Shaping a nanobody against YdgT

An aspartate lies on a helix of YdgT, a transcription modulator from Enterobacteriaceae, at a site it shares with arginines, aromatic rings and the end of the protein chain. The binder considered here is a 118-residue nanobody directed at that site. No experimental measurements enter this account: all structures and effects on binding are computational predictions.

Target sequence: MTVLDYLLKFRKVSSLDNLEKLYDHLNYSLTNTEELINMYRAADHRRAELVSGGRLYDVGQVPKSVWRFVQ

Starting nanobody: QVQLVESGGGLVQAGGSLRLSCAASGSLSSINWMGWYRQAPGKERELVAAILIRNGVPYYADSVKGRFTISRDNAKNTVYLQMNSLKPEDTAVYYCAASQYFSYYDYWGQGTQVTVSS

Predicted starting complex, target first:
Amino acid sequence: MTVLDYLLKFRKVSSLDNLEKLYDHLNYSLTNTEELINMYRAADHRRAELVSGGRLYDVGQVPKSVWRFVQ
Amino acid sequence: QVQLVESGGGLVQAGGSLRLSCAASGSLSSINWMGWYRQAPGKERELVAAILIRNGVPYYADSVKGRFTISRDNAKNTVYLQMNSLKPEDTAVYYCAASQYFSYYDYWGQGTQVTVSS
Repeated sequence: MTVLDYLLKFRKVSSLDNLEKLYDHLNYSLTNTEELINMYRAADHRRAELVSGGRLYDVGQVPKSVWRFVQ
Repeated sequence: QVQLVESGGGLVQAGGSLRLSCAASGSLSSINWMGWYRQAPGKERELVAAILIRNGVPYYADSVKGRFTISRDNAKNTVYLQMNSLKPEDTAVYYCAASQYFSYYDYWGQGTQVTVSS
């Protein structure tokens, strides 16, 4: 699965709490390093969207200024 | 606060090797990722390699795969970058970085110069 494929999975939830539950499940169940890195990038991207009031960004288009609010 | 102390930079001939070390200290409970960025003159800082501290999952930029190896010693709160088959284009200031998340790094070392001569 690509970064976008994982991002679409994470976009099915609308809260940080539910995002972290799905992240924890995937982090436990995935064993392939490339899949894990793609998932980590997508989870970070969705965290950035949720801290921006749910604003959606294309992959690679999260502004640098948004990242300082991801906690 | 988190402090990051790099060591191991220097001058080396092409084809040679260097090993960088980064020791972390301070309040480390929120640190999940440690890694290395580099910045060459006139270029943007780029992620070279990173490792998830808890389980050792590594990331490598395509330009260094097969030549560089990131590793960790959790007992010492230290990560290492073994750089083999060095090329002049690897010349840069190398920065240790640490963060909670992969995509954004909160803490930075002072940087160590790596110079690869032909």

Residues are numbered sequentially along each chain, not by an antibody scheme. In the starting model, the nanobody's third binding loop, CDR3, hydrogen bonds to that aspartate, Asp44, through Phe102 and Ser103, with Tyr101 and Tyr104 packing on either side. From the other loops, Trp33 and Leu52 rest on target Tyr40, while Tyr59 meets target Ile37 and Arg41. Each mutant is made from the running best and compared with it.

Consider Phe102Leu in CDR3. It is predicted to hurt binding severely. The phenylalanine lies against target Ile37 and Arg41 while its backbone hydrogen bonds to Asp44, but the leucine mutant cannot be placed reliably on the target. Leucine is also hydrophobic, which suggests that the size or flatness of the ring matters.

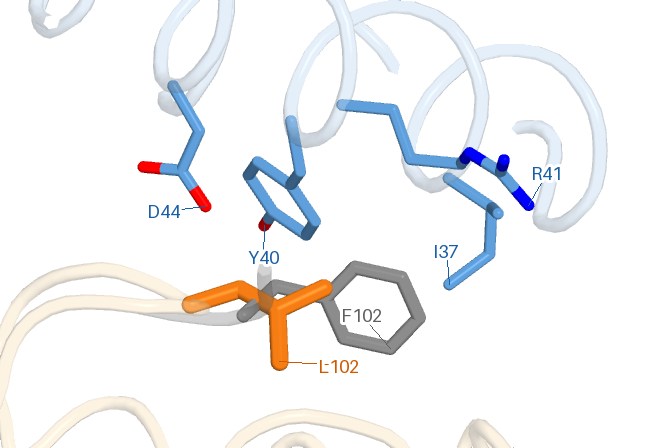
Phe102Leu, with the old side chain in gray, the new one in orange, and target Ile37, Tyr40, Arg41 and Asp44 in blue. Throughout, dashed lines are the polar contacts of just the one model drawn; only those that persist from model to model count as bonds in the text.

The predicted effect of Phe102Ala on target engagement is a large reduction. Again no dependable pose emerges. Alanine has the backbone needed to bond to target Asp44, so the likely loss is the ring's packing against Ile37 and Arg41. The starting design remains the running best.

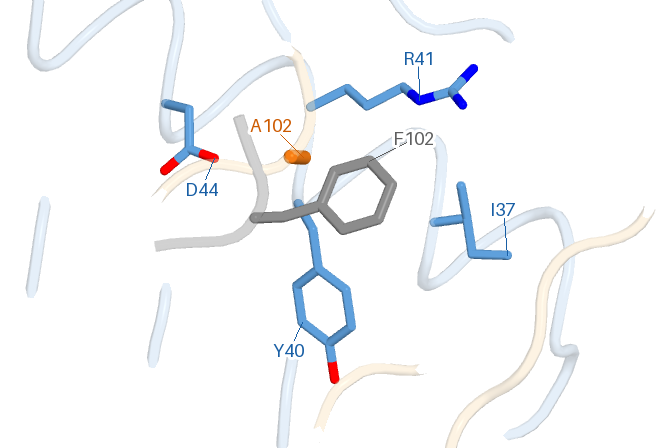
Phe102Ala beside target Ile37, Tyr40, Arg41 and Asp44.

Computationally, the binder carrying Asp106His binds more favorably than the running best. The original CDR3 aspartate has no lasting contact, whereas histidine hydrogen bonds to the backbone of target Val70 and packs against Gln71. A ring that is both flat and polar seems to suit the target's tail. The mutation is kept.

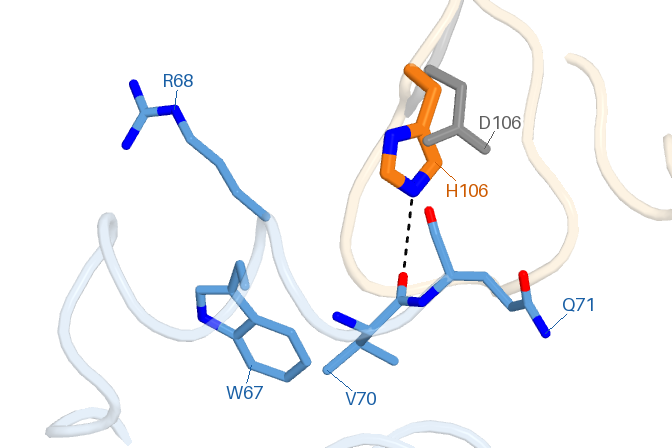
Asp106His with target Trp67, Arg68, Val70 and Gln71.

Note that Leu28Ile is expected to leave the complex essentially unchanged. Neither isomer at this CDR1 position stays in contact with the target, and the running best retains leucine.

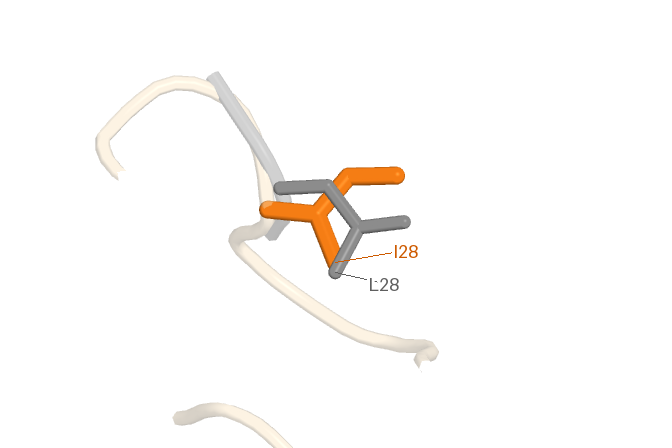
Leu28Ile, with no target residue near enough to draw.

Now take Gln100Arg in CDR3. It is predicted to help binding. Both side chains only graze target Gln71, so the contacts do not explain the gain. Arg100 is carried forward with His106.

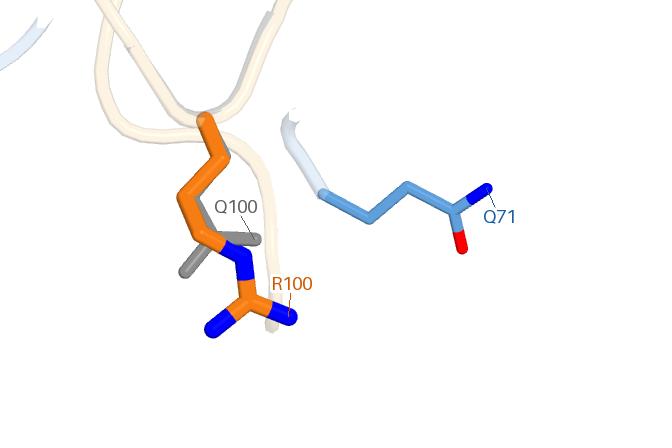
Gln100Arg near target Gln71.

With Leu52Ile, modelled target engagement falls far below that of the running best. This CDR2 leucine rests on target Tyr40, and the mutant has no trustworthy pose. Isoleucine branches closer to the backbone, so it may crowd its neighbors or distort the loop despite having the same volume. It is discarded.

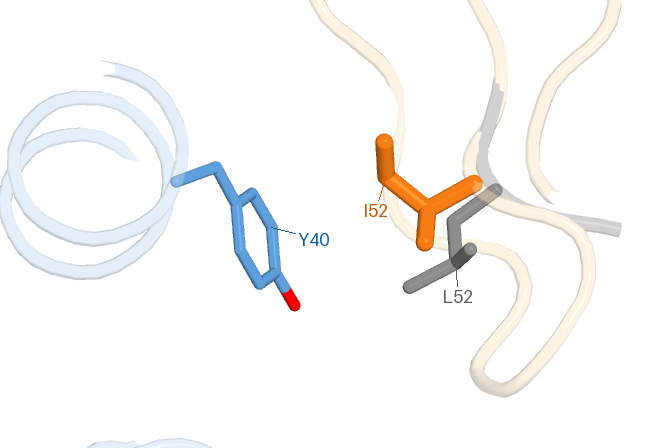
Leu52Ile, overlaid on the earlier design's pose, beside target Tyr40.

In the computation, the binder carrying Arg100Val + Tyr104Asp binds much less favorably. Arg100 only brushes target Gln71, but Tyr104 lies against target Trp67 and Arg68, where a short carboxylate would be a poor substitute for a ring. The mutant's placement is too uncertain to show new contacts, and the two effects cannot be separated. Neither mutation is kept.

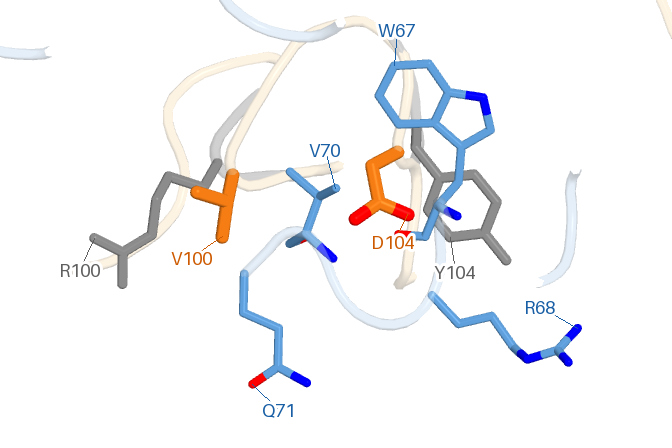
Arg100Val + Tyr104Asp, overlaid on the earlier design's pose, with target Trp67, Arg68, Val70 and Gln71.

Asn55Lys + Tyr101Lys is expected to weaken the complex. In CDR2, Lys55 replaces glancing contacts with target Asn27 and Tyr40 by a hydrogen bond to the Asn27 backbone. In CDR3, Lys101 meets target Asp44 and Val70, where tyrosine covers Arg47, Val70 and Gln71. Binder Arg100 settles against target Gln71, and binder Tyr104 loses target Arg68. Trading a ring for a positive charge near Arg47 may be costly, though neither mutation is isolated. The pair is dropped.

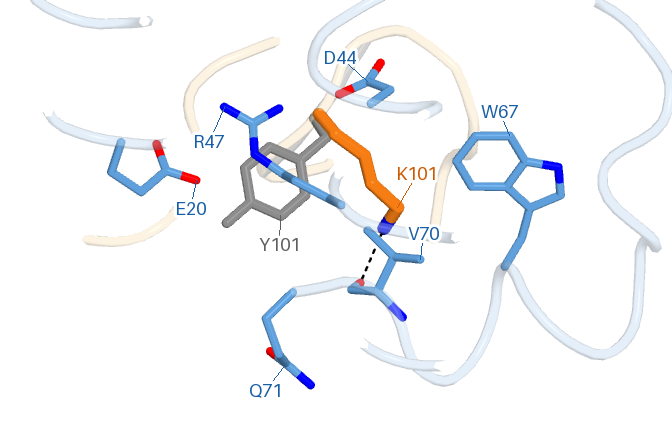
Tyr101Lys among target Glu20, Asp44, Arg47, Trp67, Val70 and Gln71.

Turn to Leu28Ile + Arg54Tyr. The pair is predicted to help binding. Position 28 still makes no stable contact, but in CDR2 an unengaged arginine becomes a tyrosine that hydrogen bonds to target Tyr23 and Asn27. Since Leu28Ile alone is neutral in an earlier background, the tyrosine and its far-reaching hydroxyl probably supply the gain. Both mutations join the running best.

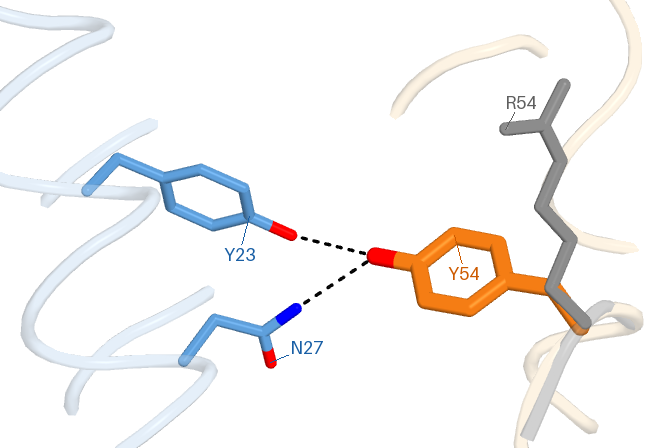
Arg54Tyr with target Tyr23 and Asn27.

The predicted effect of Ser103Met is sharply reduced engagement. This CDR3 serine hydrogen bonds to target Asp44 through both backbone and hydroxyl, and fits against Asp44 and Trp67. Methionine keeps the backbone bond and extends the packing to target Arg41, but cannot replace the hydroxyl bond. Binder His106 also loses its hold on target Arg68 and the Val70 backbone. Extra packing apparently cannot repay these losses, and serine stays.

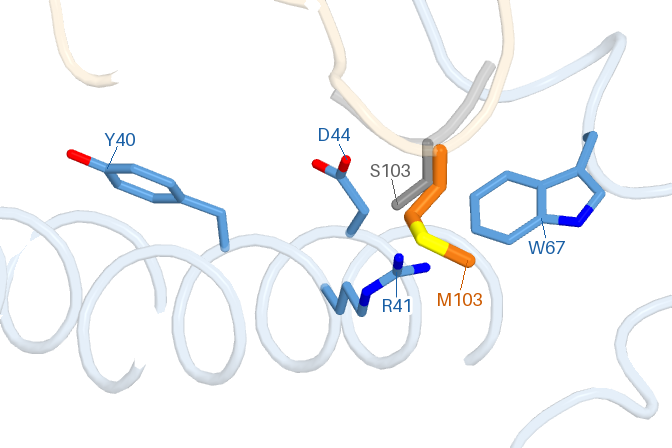
Ser103Met beside target Tyr40, Arg41, Asp44 and Trp67.

Computationally, the Leu52Ser mutant binds more favorably than the running best. Serine gives up leucine's contact with target Tyr40, and binder Tyr54 loses its hydrogen bond to target Asn27, so the contacts offer no explanation. One reading that also fits the isoleucine result is that space here is tight, and a small side chain lets the loop settle. Ser52 is carried forward.

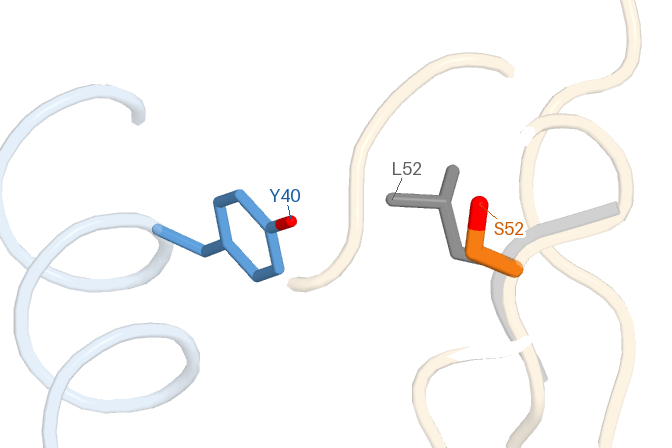
Leu52Ser near target Tyr40.

Note that Trp33Gly + Tyr101Val is expected to weaken the complex greatly. The pair removes the CDR1 ring that rests on target Tyr40 and the CDR3 ring that spans target Asp44, Arg47, Val70 and Gln71. No reliable binding arrangement remains. Lost aromatic surface is a plausible cause, although either mutation could dominate, and both are rejected.

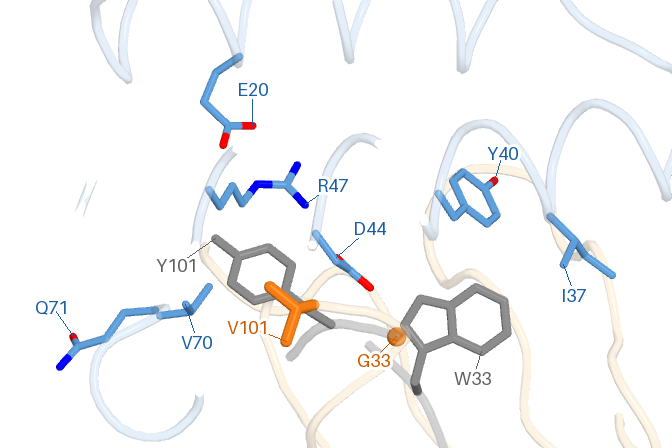
Trp33Gly + Tyr101Val with target Ile37, Tyr40, Asp44, Arg47, Val70 and Gln71.

Consider Tyr104Phe. It is predicted to make little difference to binding. Phenylalanine preserves the packing against target Trp67 and Arg68 and also reaches Lys64, suggesting that the ring does the work and the hydroxyl is dispensable. The running best keeps tyrosine.

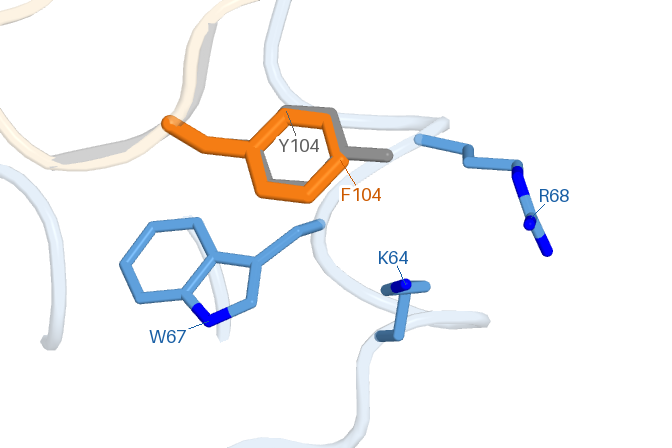
Tyr104Phe beside target Lys64, Trp67 and Arg68.

For Tyr101Phe + Ser103His, modelled engagement is greatly reduced. Phe101 retains target Arg47, Val70 and Gln71 but loses Asp44. His103 keeps serine's packing and backbone bond, without the side-chain bond to Asp44. Elsewhere, binder Tyr59 gains a hydrogen bond to target Arg41 and binder Phe102 reaches target Tyr40, while binder His106 slips off target Arg68 and Gln71. The missing serine hydroxyl is a suspect, but this pair alone cannot establish that. It is set aside.

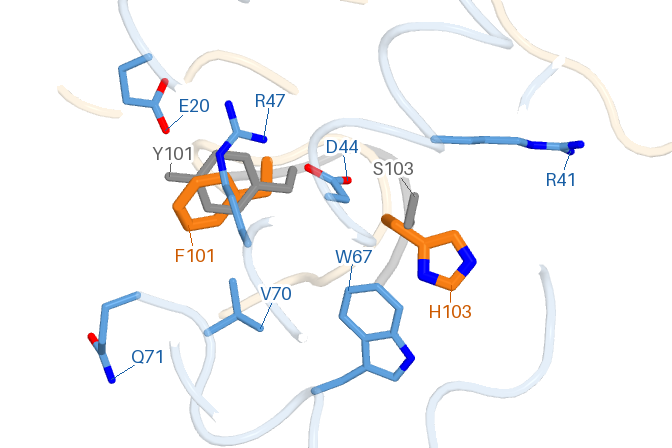
Tyr101Phe + Ser103His among target Arg41, Asp44, Arg47, Trp67, Val70 and Gln71.

The binder carrying Tyr101Ser + Phe102Asp is computed to bind far less favorably. It loses one ring from target Arg47 and the tail, and another from target Ile37 and Arg41, and the model finds no convincing pose. The new carboxylate might also repel target Asp44. Neither mutation can be singled out, and neither is kept.

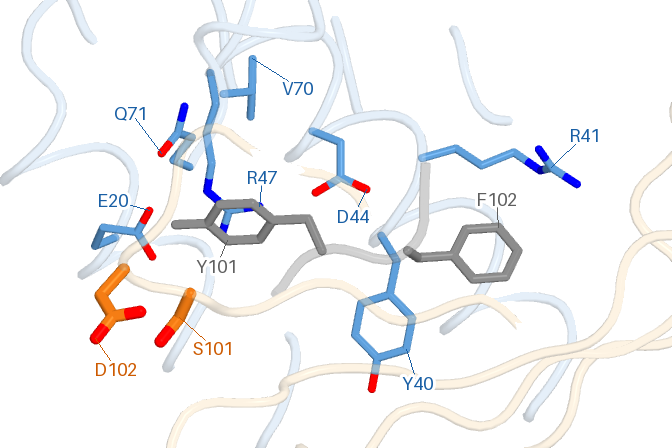
Tyr101Ser + Phe102Asp, overlaid on the earlier design's pose, with target Tyr40, Arg41, Asp44, Arg47, Val70 and Gln71.

Ser103Asn is expected to weaken the complex severely. Asparagine keeps the backbone bond to target Asp44 and adds packing on Arg41 and a hydrogen bond to that residue's backbone, yet the side-chain bond to Asp44 disappears. Binder Tyr101 and His106 find new bonds to the target backbone, but the former loses target Gln71 and the latter loses Arg68 and its bond to Val70. Polarity alone seems insufficient without serine's short reach, and the mutation is dropped.

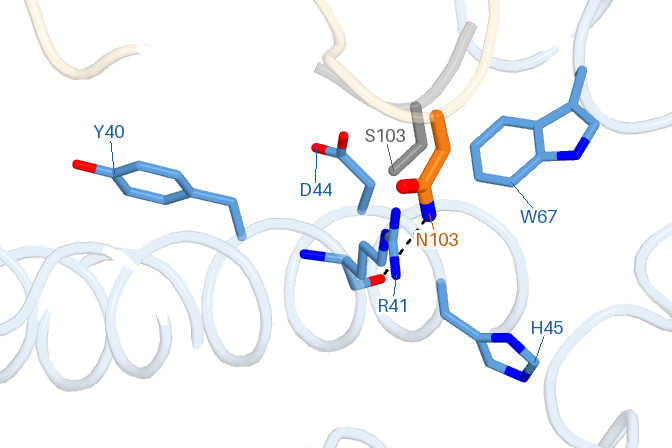
Ser103Asn beside target Tyr40, Arg41, Asp44, His45 and Trp67.

Now take Ser103His by itself. It is predicted to hurt binding badly. Histidine again keeps the packing and backbone bond but lacks the side-chain bond to target Asp44. Binder Tyr101 trades packing on Asp44 for a bond to the target Gln71 backbone, binder Phe102 gains target Tyr40 as binder Val57 loses it, and binder His106 leaves target Arg68. This mutation could therefore account for the earlier loss with Tyr101Phe + Ser103His. Serine stays.

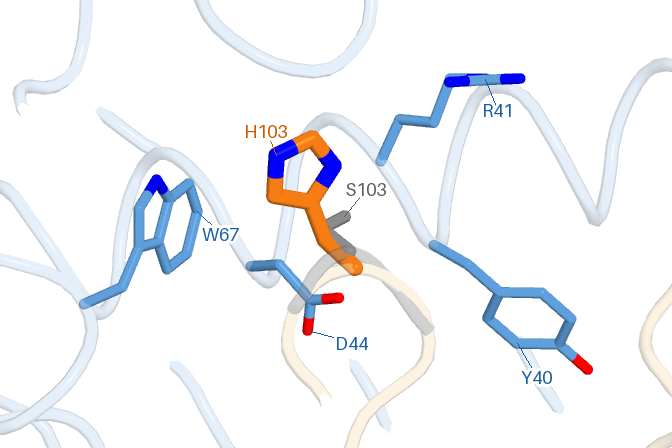
Ser103His beside target Tyr40, Arg41, Asp44 and Trp67.

The modelled effect of Phe102Val + Tyr104Met is a steep drop in engagement. Val102 meets target Tyr40 but gives up Ile37, Arg41 and the backbone bond to Asp44. Met104 keeps target Trp67 and exchanges Arg68 for Val70. Binder Trp33 and Tyr101 gain contacts, while binder Val57 and His106 lose packing. The result fits the other losses at position 102, though methionine may contribute, and the pair is rejected.

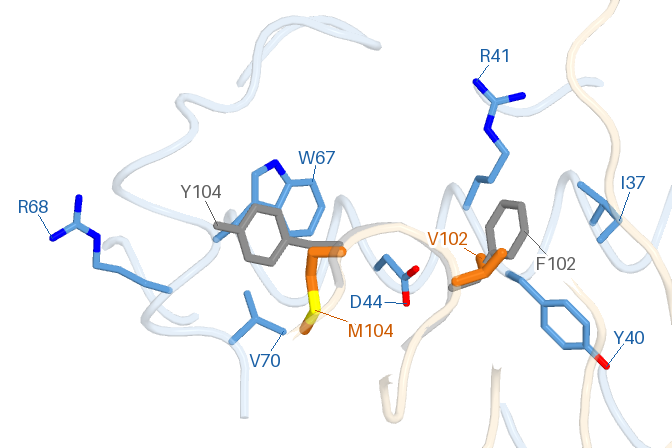
Phe102Val + Tyr104Met with target Ile37, Tyr40, Arg41, Asp44, Trp67, Arg68 and Val70.

The best design overall carries Leu28Ile + Leu52Ser + Arg54Tyr + Gln100Arg + Asp106His. It is predicted to bind far better than the starting nanobody, with a confidently modelled interface.

Final nanobody: QVQLVESGGGLVQAGGSLRLSCAASGSISSINWMGWYRQAPGKERELVAAISIYNGVPYYADSVKGRFTISRDNAKNTVYLQMNSLKPEDTAVYYCAASRYFSYYHYWGQGTQVTVSS

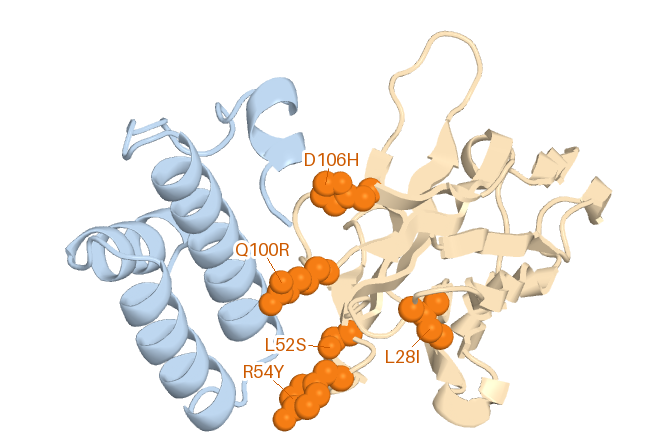
The final complex, with the target in pale blue, the nanobody in pale orange, and side chains that differ from the start as orange spheres.

For this target, the predictions favor a CDR3 that sets a small hydrogen bond donor among aromatic rings. Ser103 bonds to target Asp44, Phe102 covers target Ile37 and Arg41, Tyr101 spans target Arg47 and the tail, and tyrosine or phenylalanine at 104 lies against target Trp67 and Arg68. Around this core, binder Trp33, Asn55 and Val57 meet target Tyr40, and binder Tyr59 meets target Ile37. At the edges, the models prefer histidine at 106 against the target's tail and probably tyrosine at 54 near target Tyr23, along with Ser52 and Arg100 for reasons the contacts do not reveal. They disfavor isoleucine at 52, aliphatic replacements for Phe102, combinations that strip away the interface's rings, and larger side chains at 103, even those that add contacts.